Designing a minibinder for a DUF177 domain-containing protein

How does a small helical protein settle against a surface that mixes acidic side chains with hydrophobic patches? Carboxylates are costly to strip of water unless they find a polar partner, while nonpolar groups favor close packing. This site on a DUF177 domain-containing protein from Actinomycetota presents both, spread across strands, loops and helices.

Target sequence: MTRTDRVYQLNTYELPRRAGEMKEYNLDLEILERVGVELMAVPVGEVIEVDLRLESVTEGILATGQIYAVAKGECIRCLDPVEIELHRTMQELYRYEPTNDRGGRKKKREDEDDLDEEEEFMMEGDILNLETPIRDAIVLALPVNPLCDPDCLGLCPECGEKWATLPEDHAHEAVDPRWKALGGLDFPLKGE

Starting minibinder, 94 residues: SALSAFKRIQRRFKRNSEKIFEEFGYTGEIAFELFEDLYKTVFGKENAEKIVKEFFKENGLSPDDKLTKEEFEKLQEKFFKELMKEMEEYLKNQ

In silico complex, binder last:
């Protein structure tokens, strides 16, 4: 089993580091971990397509991408399968690693203090990692409460059938005795 | 969460925009492209150009303008506030 982060790694060796160089990639990322939110996600084993343009700039690589994926989930009311086709955009700047030749200008202080390593937007050698921008683009596009139809009626709680397929007079007998929580003898209501 | 993703994107945009300006110059054209890219990233391609054109009009900006770093940062903060309001309304409505 490969590590999950390898799915998102792109080797950019073929892209020269001279400013103005450009290369395009068409990527098919077969994901190993679910990407999404609680009720909708791109499932494990699905492919995320990425049309990526990389442009070398002075301090790194400017990545611009179109992301295509299919998220899957269930309607919160009727539990029918829901699919959403996603087309999202990303643009991020990946900085080159500082040189370690000791001749680099200001590399010690600026490299360690100012690189915002928590954002994970630095090249690792020639490797560019697409995980964070792809995950963010997908999460932004997904509904918290997916529905198969905005007007979904849901299921009958007693038999589990869809209201939409049931006759208008569908009903079940009430058989549940009410529990008399706390003795049930507080103040009886006036009506019966 | 979508709000967390949105905030991460805004922080990266702020940092990345400084470097992009250093590479390509502080102009209204670059600012327009940056704001358009931000809107596309958050809400998708639909309406991005229109929204940024309206933002430029409301702030008296043209792509031909020259901007200082401080002027861009003020515009950027205004744009972030408008995007945050739109995101919060979107999330409250579902």
């Amino acid at each position: 089993m490969t590590r999950t982060d390898r799915v998102y790694q792109l080797n950019t060796y073929e892209l020269p580091r001279r400013a103005g160089e450009m290369k395009e990639y068409n990527l098919d990322l077969e994901i190993l971990e679910r990407v999404g939110v609680e009720l909708m996600a791109v499932p494990v084993g699905e492919v995320i397509e990425v049309d990526l343009r990389l442009e070398s700039v002075t301090e790194g690589i400017l990545a611009t991408g179109q992301i295509y994926a299919v998220a899957k989930g269930e309607c919160i009311r009727c539990l029918d399968p829901v699919e959403i086709e996603l087309h999202r955009t990303m643009q991020e700047l990946y900085r080159y690693e500082p040189t370690n030749d000791r001749g680099g200008r200001k590399k010690k202080r600026e490299d360690e203090d100012d690189l915002d390593e928590e954002e994970e937007f630095m090249m690792e050698g020639d490797i560019l990692n697409l995980e964070t921008p792809i995950r963010d683009a997908i999460v932004l596009a997904l509904p918290v409460n997916p529905l198969c139809d905005p007007d979904c009626l849901g299921l009958c709680p007693e038999c589990g059938e869809k209201w939409a397929t049931l006759p208008e007079d569908h009903a079940h007998e009430a058989v549940d005795p009410r529990w008399k929580a706390l003795g049930g003898l507080d103040f009886p209501l006036k009506g019966e | 969460s979508a709000l967390s993703a949105f905030k991460r994107i805004q922080r990266r945009f702020k940092r990345n925009s400084e470097k992009i300006f250093e590479e390509f110059g502080y102009t209204g054209e670059i600012a327009f492209e940056l704001f358009e890219d931000l809107y596309k990233t958050v809400f998708g391609k639909e309406n991005a150009e229109k929204i940024v054109k309206e933002f430029f009009k409301e702030n008296g900006l043209s792509p031909d303008d020259k901007l200082t770093k401080e002027e861009f940062e003020k515009l950027q903060e205004k744009f972030f506030k408008e995007l945050m309001k739109e995101m919060e309304e979107y999330l409250k409505n579902q």

All structures and outcomes here are computed rather than measured, with each effect drawn from a comparison of predicted interfaces. Each trial alters the baseline, meaning the best design so far, and every substitution is in the binder.

1. Q: What does R12V do in the binder's first helix? A: Predicted affinity decreases sharply. In the baseline, R12 forms salt bridges with target E92, E119 and D136 and lies against target F121. With valine, the binder has no reliable predicted placement. A short, neutral side chain can neither reach nor balance those acids, which probably explains the loss.

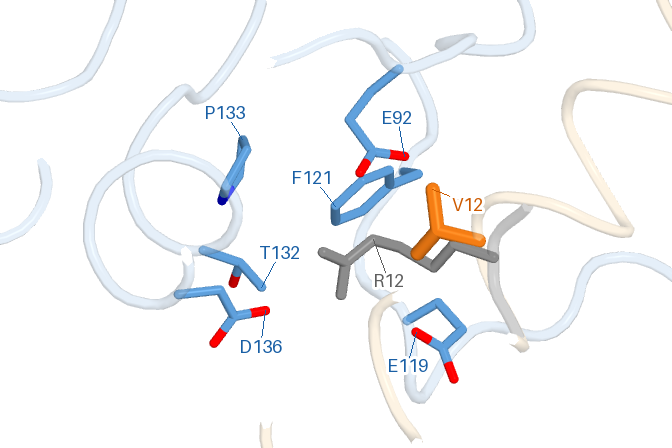
R12V beside target E92, E119, F121 and D136, with the old side chain gray, the new one orange and target residues blue. These views use one predicted model apiece and draw its polar contacts as dashes; the text counts only contacts that most of the models share.

2. Q: How does A5H in the first helix fare together with G44Q in a loop? A: The pair ranks far worse. Binder A5 nestles against target D136 and L140, while G44 only grazes target R88. The variant yields no convincing complex. Histidine may crowd the alanine's spot, or glutamine may restrict the loop, but the two effects cannot be separated.

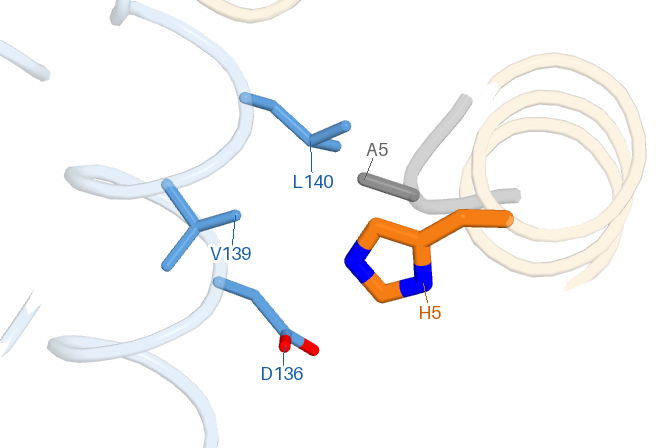
A5H with target D136, V139 and L140.

3. Q: What follows from E23R, a charge reversal late in the first helix? A: A large predicted loss. Binder E23 rests against target V57 and T58 and hydrogen bonds to both the backbone and side chain of T58. With arginine, the binding position becomes uncertain. Its side chain donates hydrogen bonds where glutamate accepts them, so it is probably a poor match for this target loop.

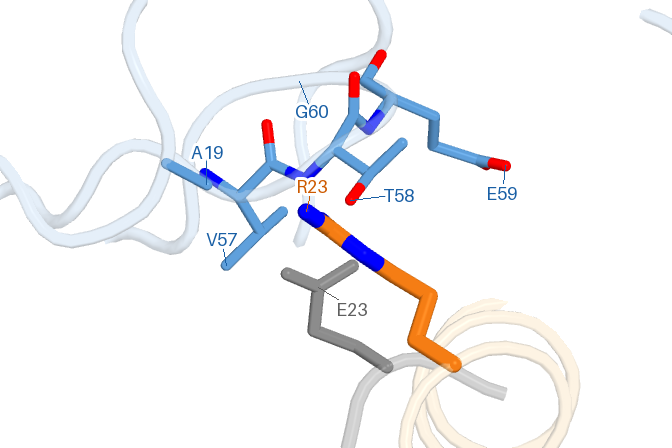
E23R with target V57, T58 and E59.

4. Q: And E23H at the same position? A: Predicted binding is much weaker, and no dependable arrangement of the two chains emerges. Histidine can accept a hydrogen bond, but its ring probably cannot reproduce the way glutamate engages both parts of target T58.

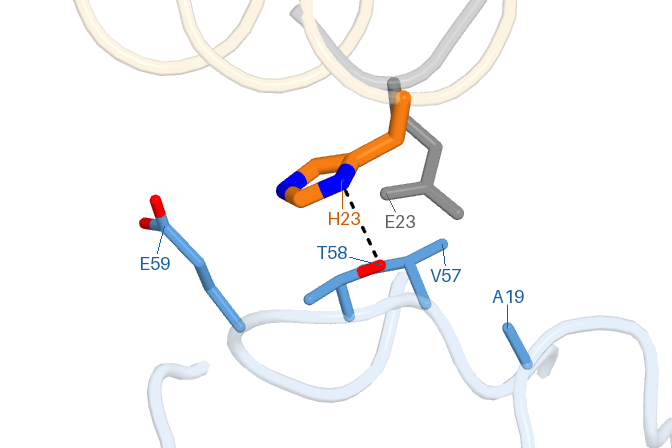
E23H with target A19, V57, T58 and E59.

5. Q: What happens when F6V and R11N enter the first helix together? A: The predicted effect is strongly negative. Binder F6 only brushes target L140, whereas R11 makes a salt bridge with target E119. The variant cannot be placed with confidence. Losing the charge pair is one plausible cause, and disturbing the binder's own packing by shrinking F6 is another.

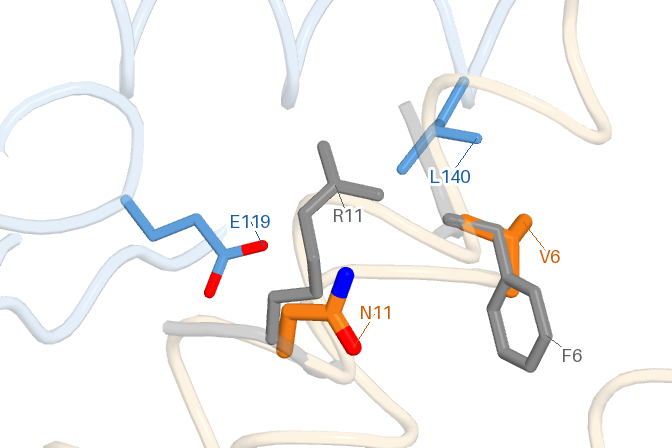
R11N and F6V with target E119 and L140.

6. Q: How about R11F with N16D, both in the first helix? A: This variant ranks far worse. Phenylalanine removes the charge that pairs with target E119. Binder N16 hydrogen bonds to target E92 and touches target L93, so aspartate there would put one acid beside another. Either substitution could explain why no clear binding mode appears.

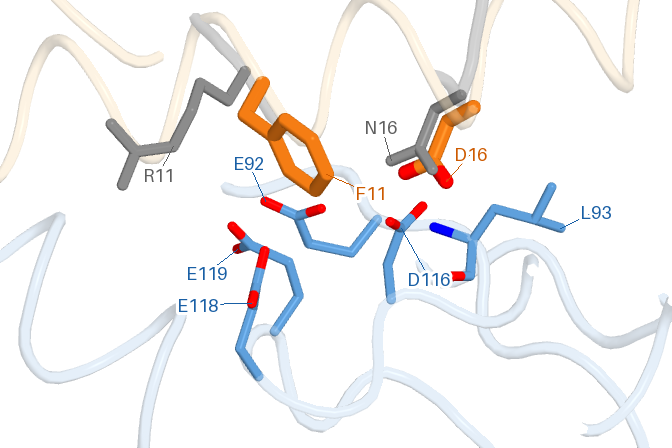
N16D and R11F with target E92, L93, D116 and E119.

7. Q: What is the effect of K19H, one helical turn further along? A: Predicted affinity decreases steeply. Binder K19 lies along target E59 and L93 and forms a salt bridge with E59, although it also sits near the positive target R95. Histidine leaves the complex poorly defined. Being shorter and mostly neutral, it likely gives up more at E59 than it saves in repulsion.

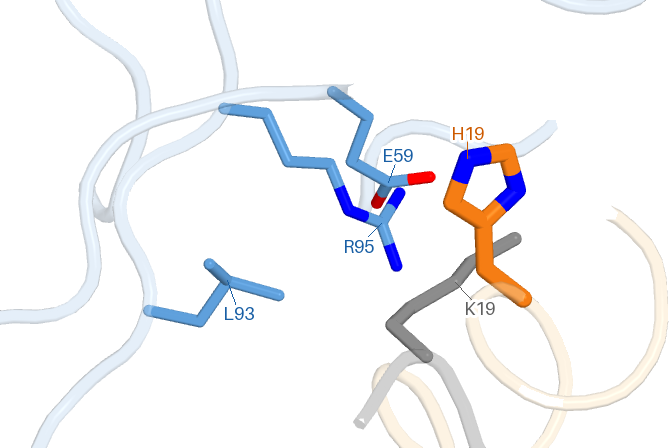
K19H with target E59, L93 and R95.

8. Q: What does I9V, which trims one carbon from a first-helix side chain, bring? A: A predicted gain, and I9V joins the baseline. Isoleucine contacts target D136 and L140, while valine in this model keeps only the contact with D136. No new interaction explains the result, though the smaller side chain may let the helix sit more comfortably.

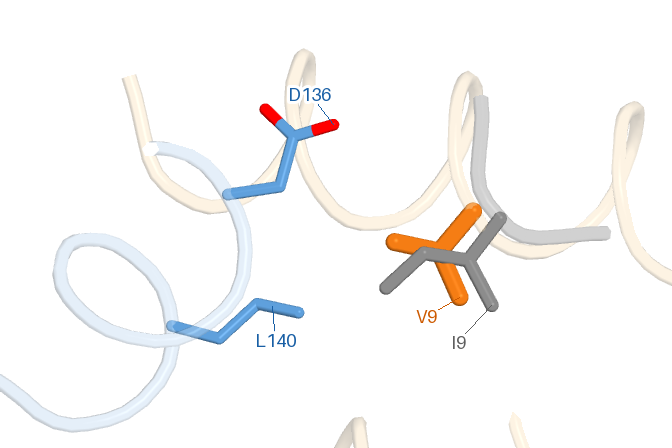
I9V with target D136 and L140.

9. Q: How does the baseline respond to E23K? A: Predicted binding is far weaker, with no trustworthy placement on the target. Lysine has a long nonpolar stem, but its charged tip cannot accept hydrogen bonds from target T58. Taken with arginine and histidine, this suggests that the loop favors glutamate's particular shape and chemistry.

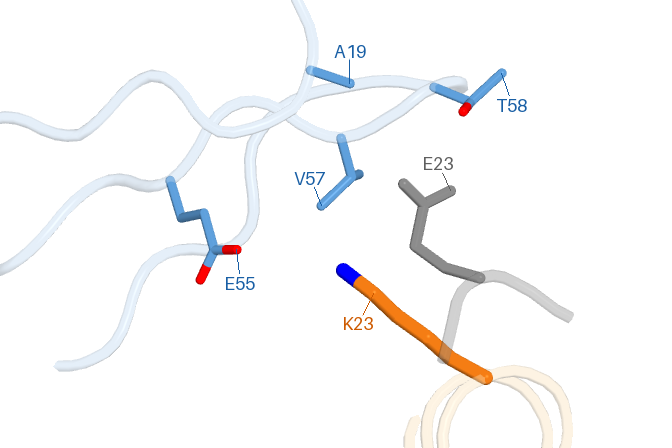
E23K with target A19, E55, V57 and T58.

10. Q: What comes of F21A in the first helix plus F32E in the second? A: The design ranks better, and both substitutions are carried forward. Neither position holds a consistent contact with the target, before or after. Elsewhere, binder R15 gains packing and a salt bridge with target D116, and binder D37 picks up packing against target Q91. Removing the rings may subtly shift the helices, but neither substitution can be credited alone.

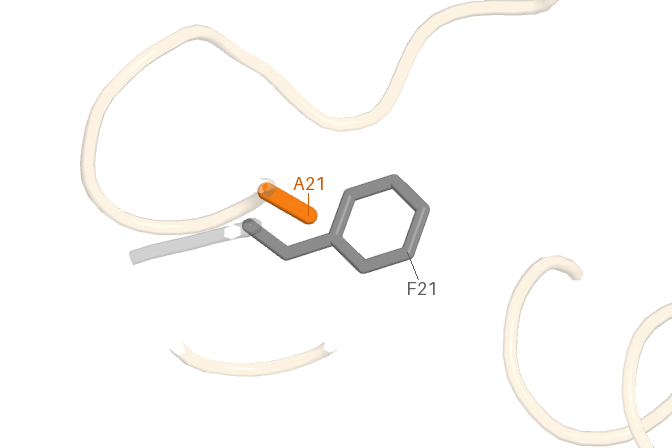
F21A, with no target residue close enough to be drawn.

11. Q: Where does R12I, in the first helix, rank? A: Far worse than the baseline. Here R12 bridges target E92 and D136 and leans on target F121, and the isoleucine variant finds no well-supported position. Isoleucine offers more nonpolar surface than valine yet fares similarly, pointing to arginine's charge and reach as the likely requirements.

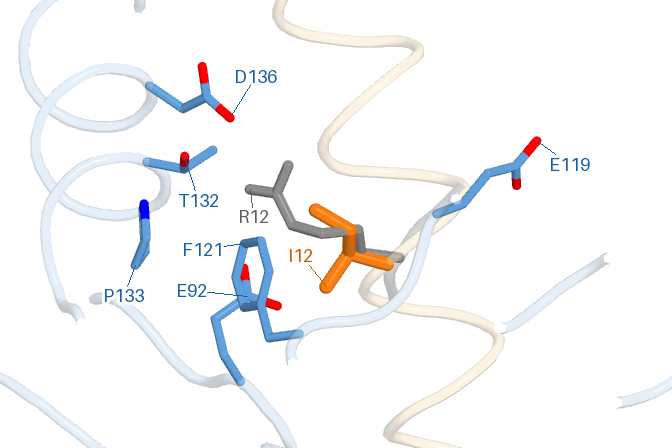
R12I with target E92, E119, F121 and D136.

12. Q: What about A5I in the first helix with K40R in the second? A: The predicted effect is negative, so neither is kept. Binder I5 meets target D136, V139 and L140 as alanine does, and R40 keeps lysine's contact with target T89. Binder T41 gains hydrogen bonds to target R88 and T89, but binder R15 loses its salt bridge to target D116. Extra bulk at position 5 may nudge the helix, although K40R could also contribute.

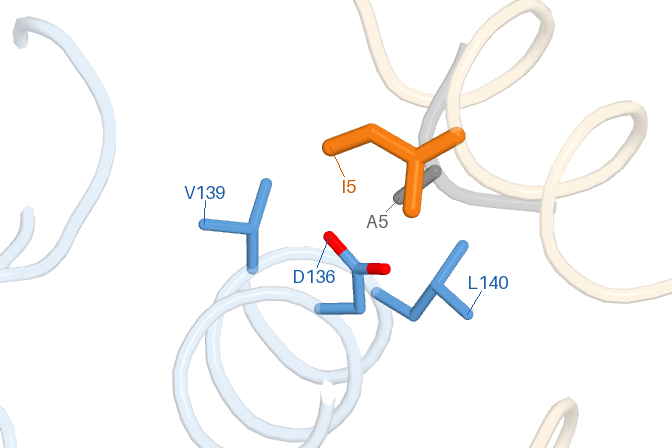
A5I with target D136, V139 and L140.

13. Q: What does D37T do in the second helix? A: Predicted affinity increases, and T37 enters the baseline. Aspartate both hydrogen bonds to and packs against target Q91, while threonine keeps only the packing. Binder R11 gains a salt bridge to target D116 as binder R15 loses its own. Binder F24 now touches target E55, and the backbone of binder V42 loses a hydrogen bond to target R88. Shedding a negative charge may help against an acidic target, but these mixed changes leave the cause open.

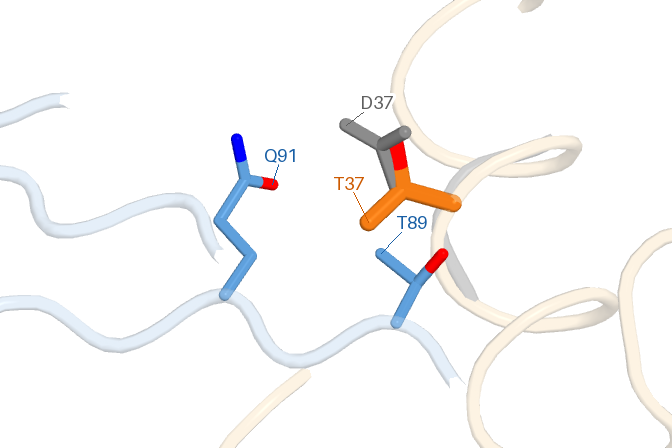
D37T with target T89 and Q91.

14. Q: What if E23G removes that first-helix side chain altogether? A: The result is a predicted loss, though milder than with arginine, histidine or lysine. Glycine gives up the packing on target V57 and T58 and the hydrogen bonds to T58. Binder F24 and V42 also lose touch with target E55 and L140, respectively, while the backbone of binder F43 gains a hydrogen bond to target R88. An empty space may be easier to tolerate here than a mismatched side chain.

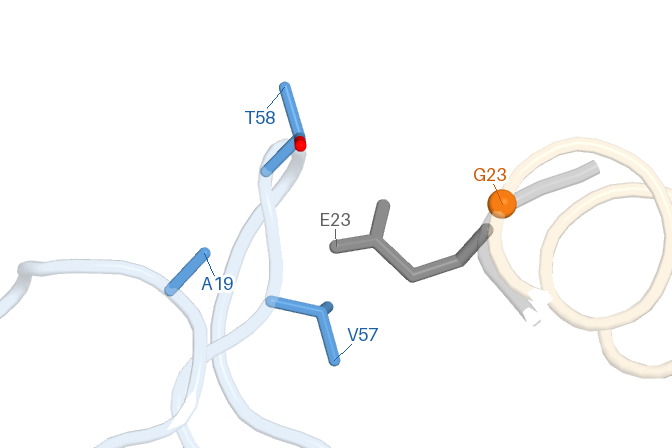
E23G with target A19, V57 and T58.

15. Q: How does A2Q, at the start of the first helix, compare? A: Predicted binding is essentially unchanged, and the baseline keeps alanine. A2 makes only glancing contact with target V139 and L140. Glutamine packs against V139 and hydrogen bonds to the target backbone at V139, L140 and L142, while binder R15 adds a bond to the backbone of target E119. The cost of ordering and dehydrating a flexible side chain may cancel the benefit.

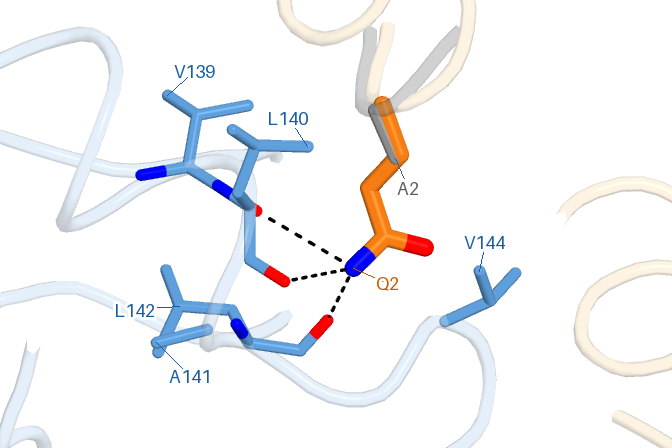
A2Q with target V139, L140 and L142.

16. Q: What results from pairing A5I in the first helix with G44D in the loop? A: Predicted affinity decreases greatly. Binder A5 fits against target D136, V139 and L140, and G44 skims target H87 and R88. The variant has no reliably modelled interface. Since A5I retains one when paired with K40R, suspicion falls on losing the loop glycine, but G44D is not tested alone.

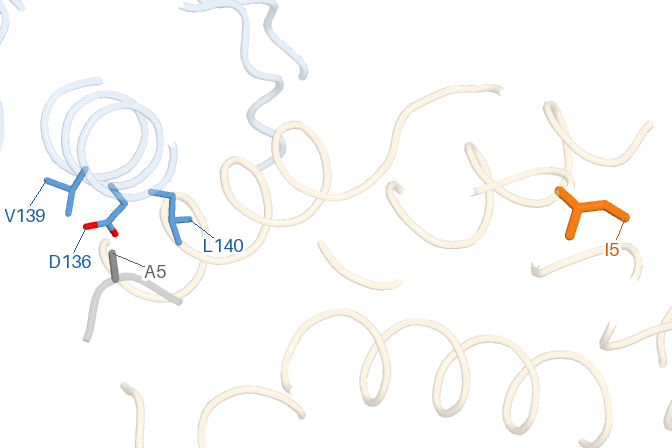
A5I beside target D136, V139 and L140.

The best design overall comes from trial 13 and carries I9V, F21A, F32E and D37T. It ranks far better than the start, and its interface is predicted with confidence.

Final sequence: SALSAFKRVQRRFKRNSEKIAEEFGYTGEIAEELFETLYKTVFGKENAEKIVKEFFKENGLSPDDKLTKEEFEKLQEKFFKELMKEMEEYLKNQ

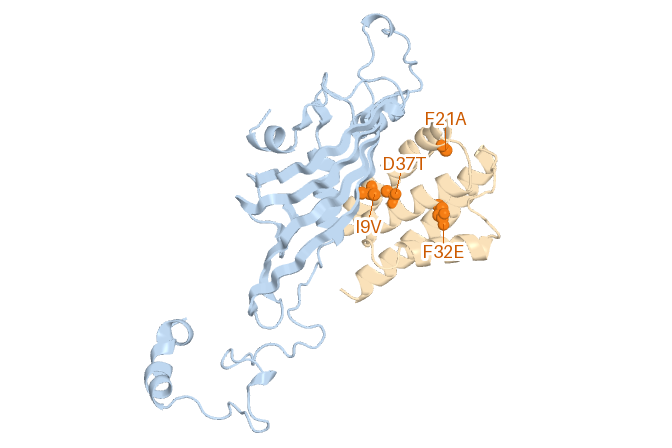
The whole final complex, with the target pale blue, the binder pale orange and side chains that differ from the start as orange spheres.

What does this target want from a binder? The predictions favor a first helix lined with long, positive side chains. In the final model, binder R8 pairs with target D136, R11 with target D116 and E119, R12 with target E92 and D136, R15 with target E120, and K19 with target E59. Single substitutions support R12 and K19 most directly. Binder N16 adds a neutral hydrogen bond to target E92. At position 23, the predictions favor glutamate, bonded to target T58, over every alternative tried.

Around these polar contacts, the favored design places compact A5 and V9 against target D136 and L140, I20 against target L62, and F24 against target E55 and V57. The second helix contributes a neutral T37 on target Q91, T41 on target T89 and V42 on target L140. Binder A21 and E32 are favored as a pair, apparently indirectly.

The predictions argue against branched hydrophobic residues at binder position 12, histidine at 19, and positive residues, histidine or glycine at 23. They also suggest caution about enlarging A5 or replacing F6, R11, N16 or G44, although that evidence comes only from paired substitutions.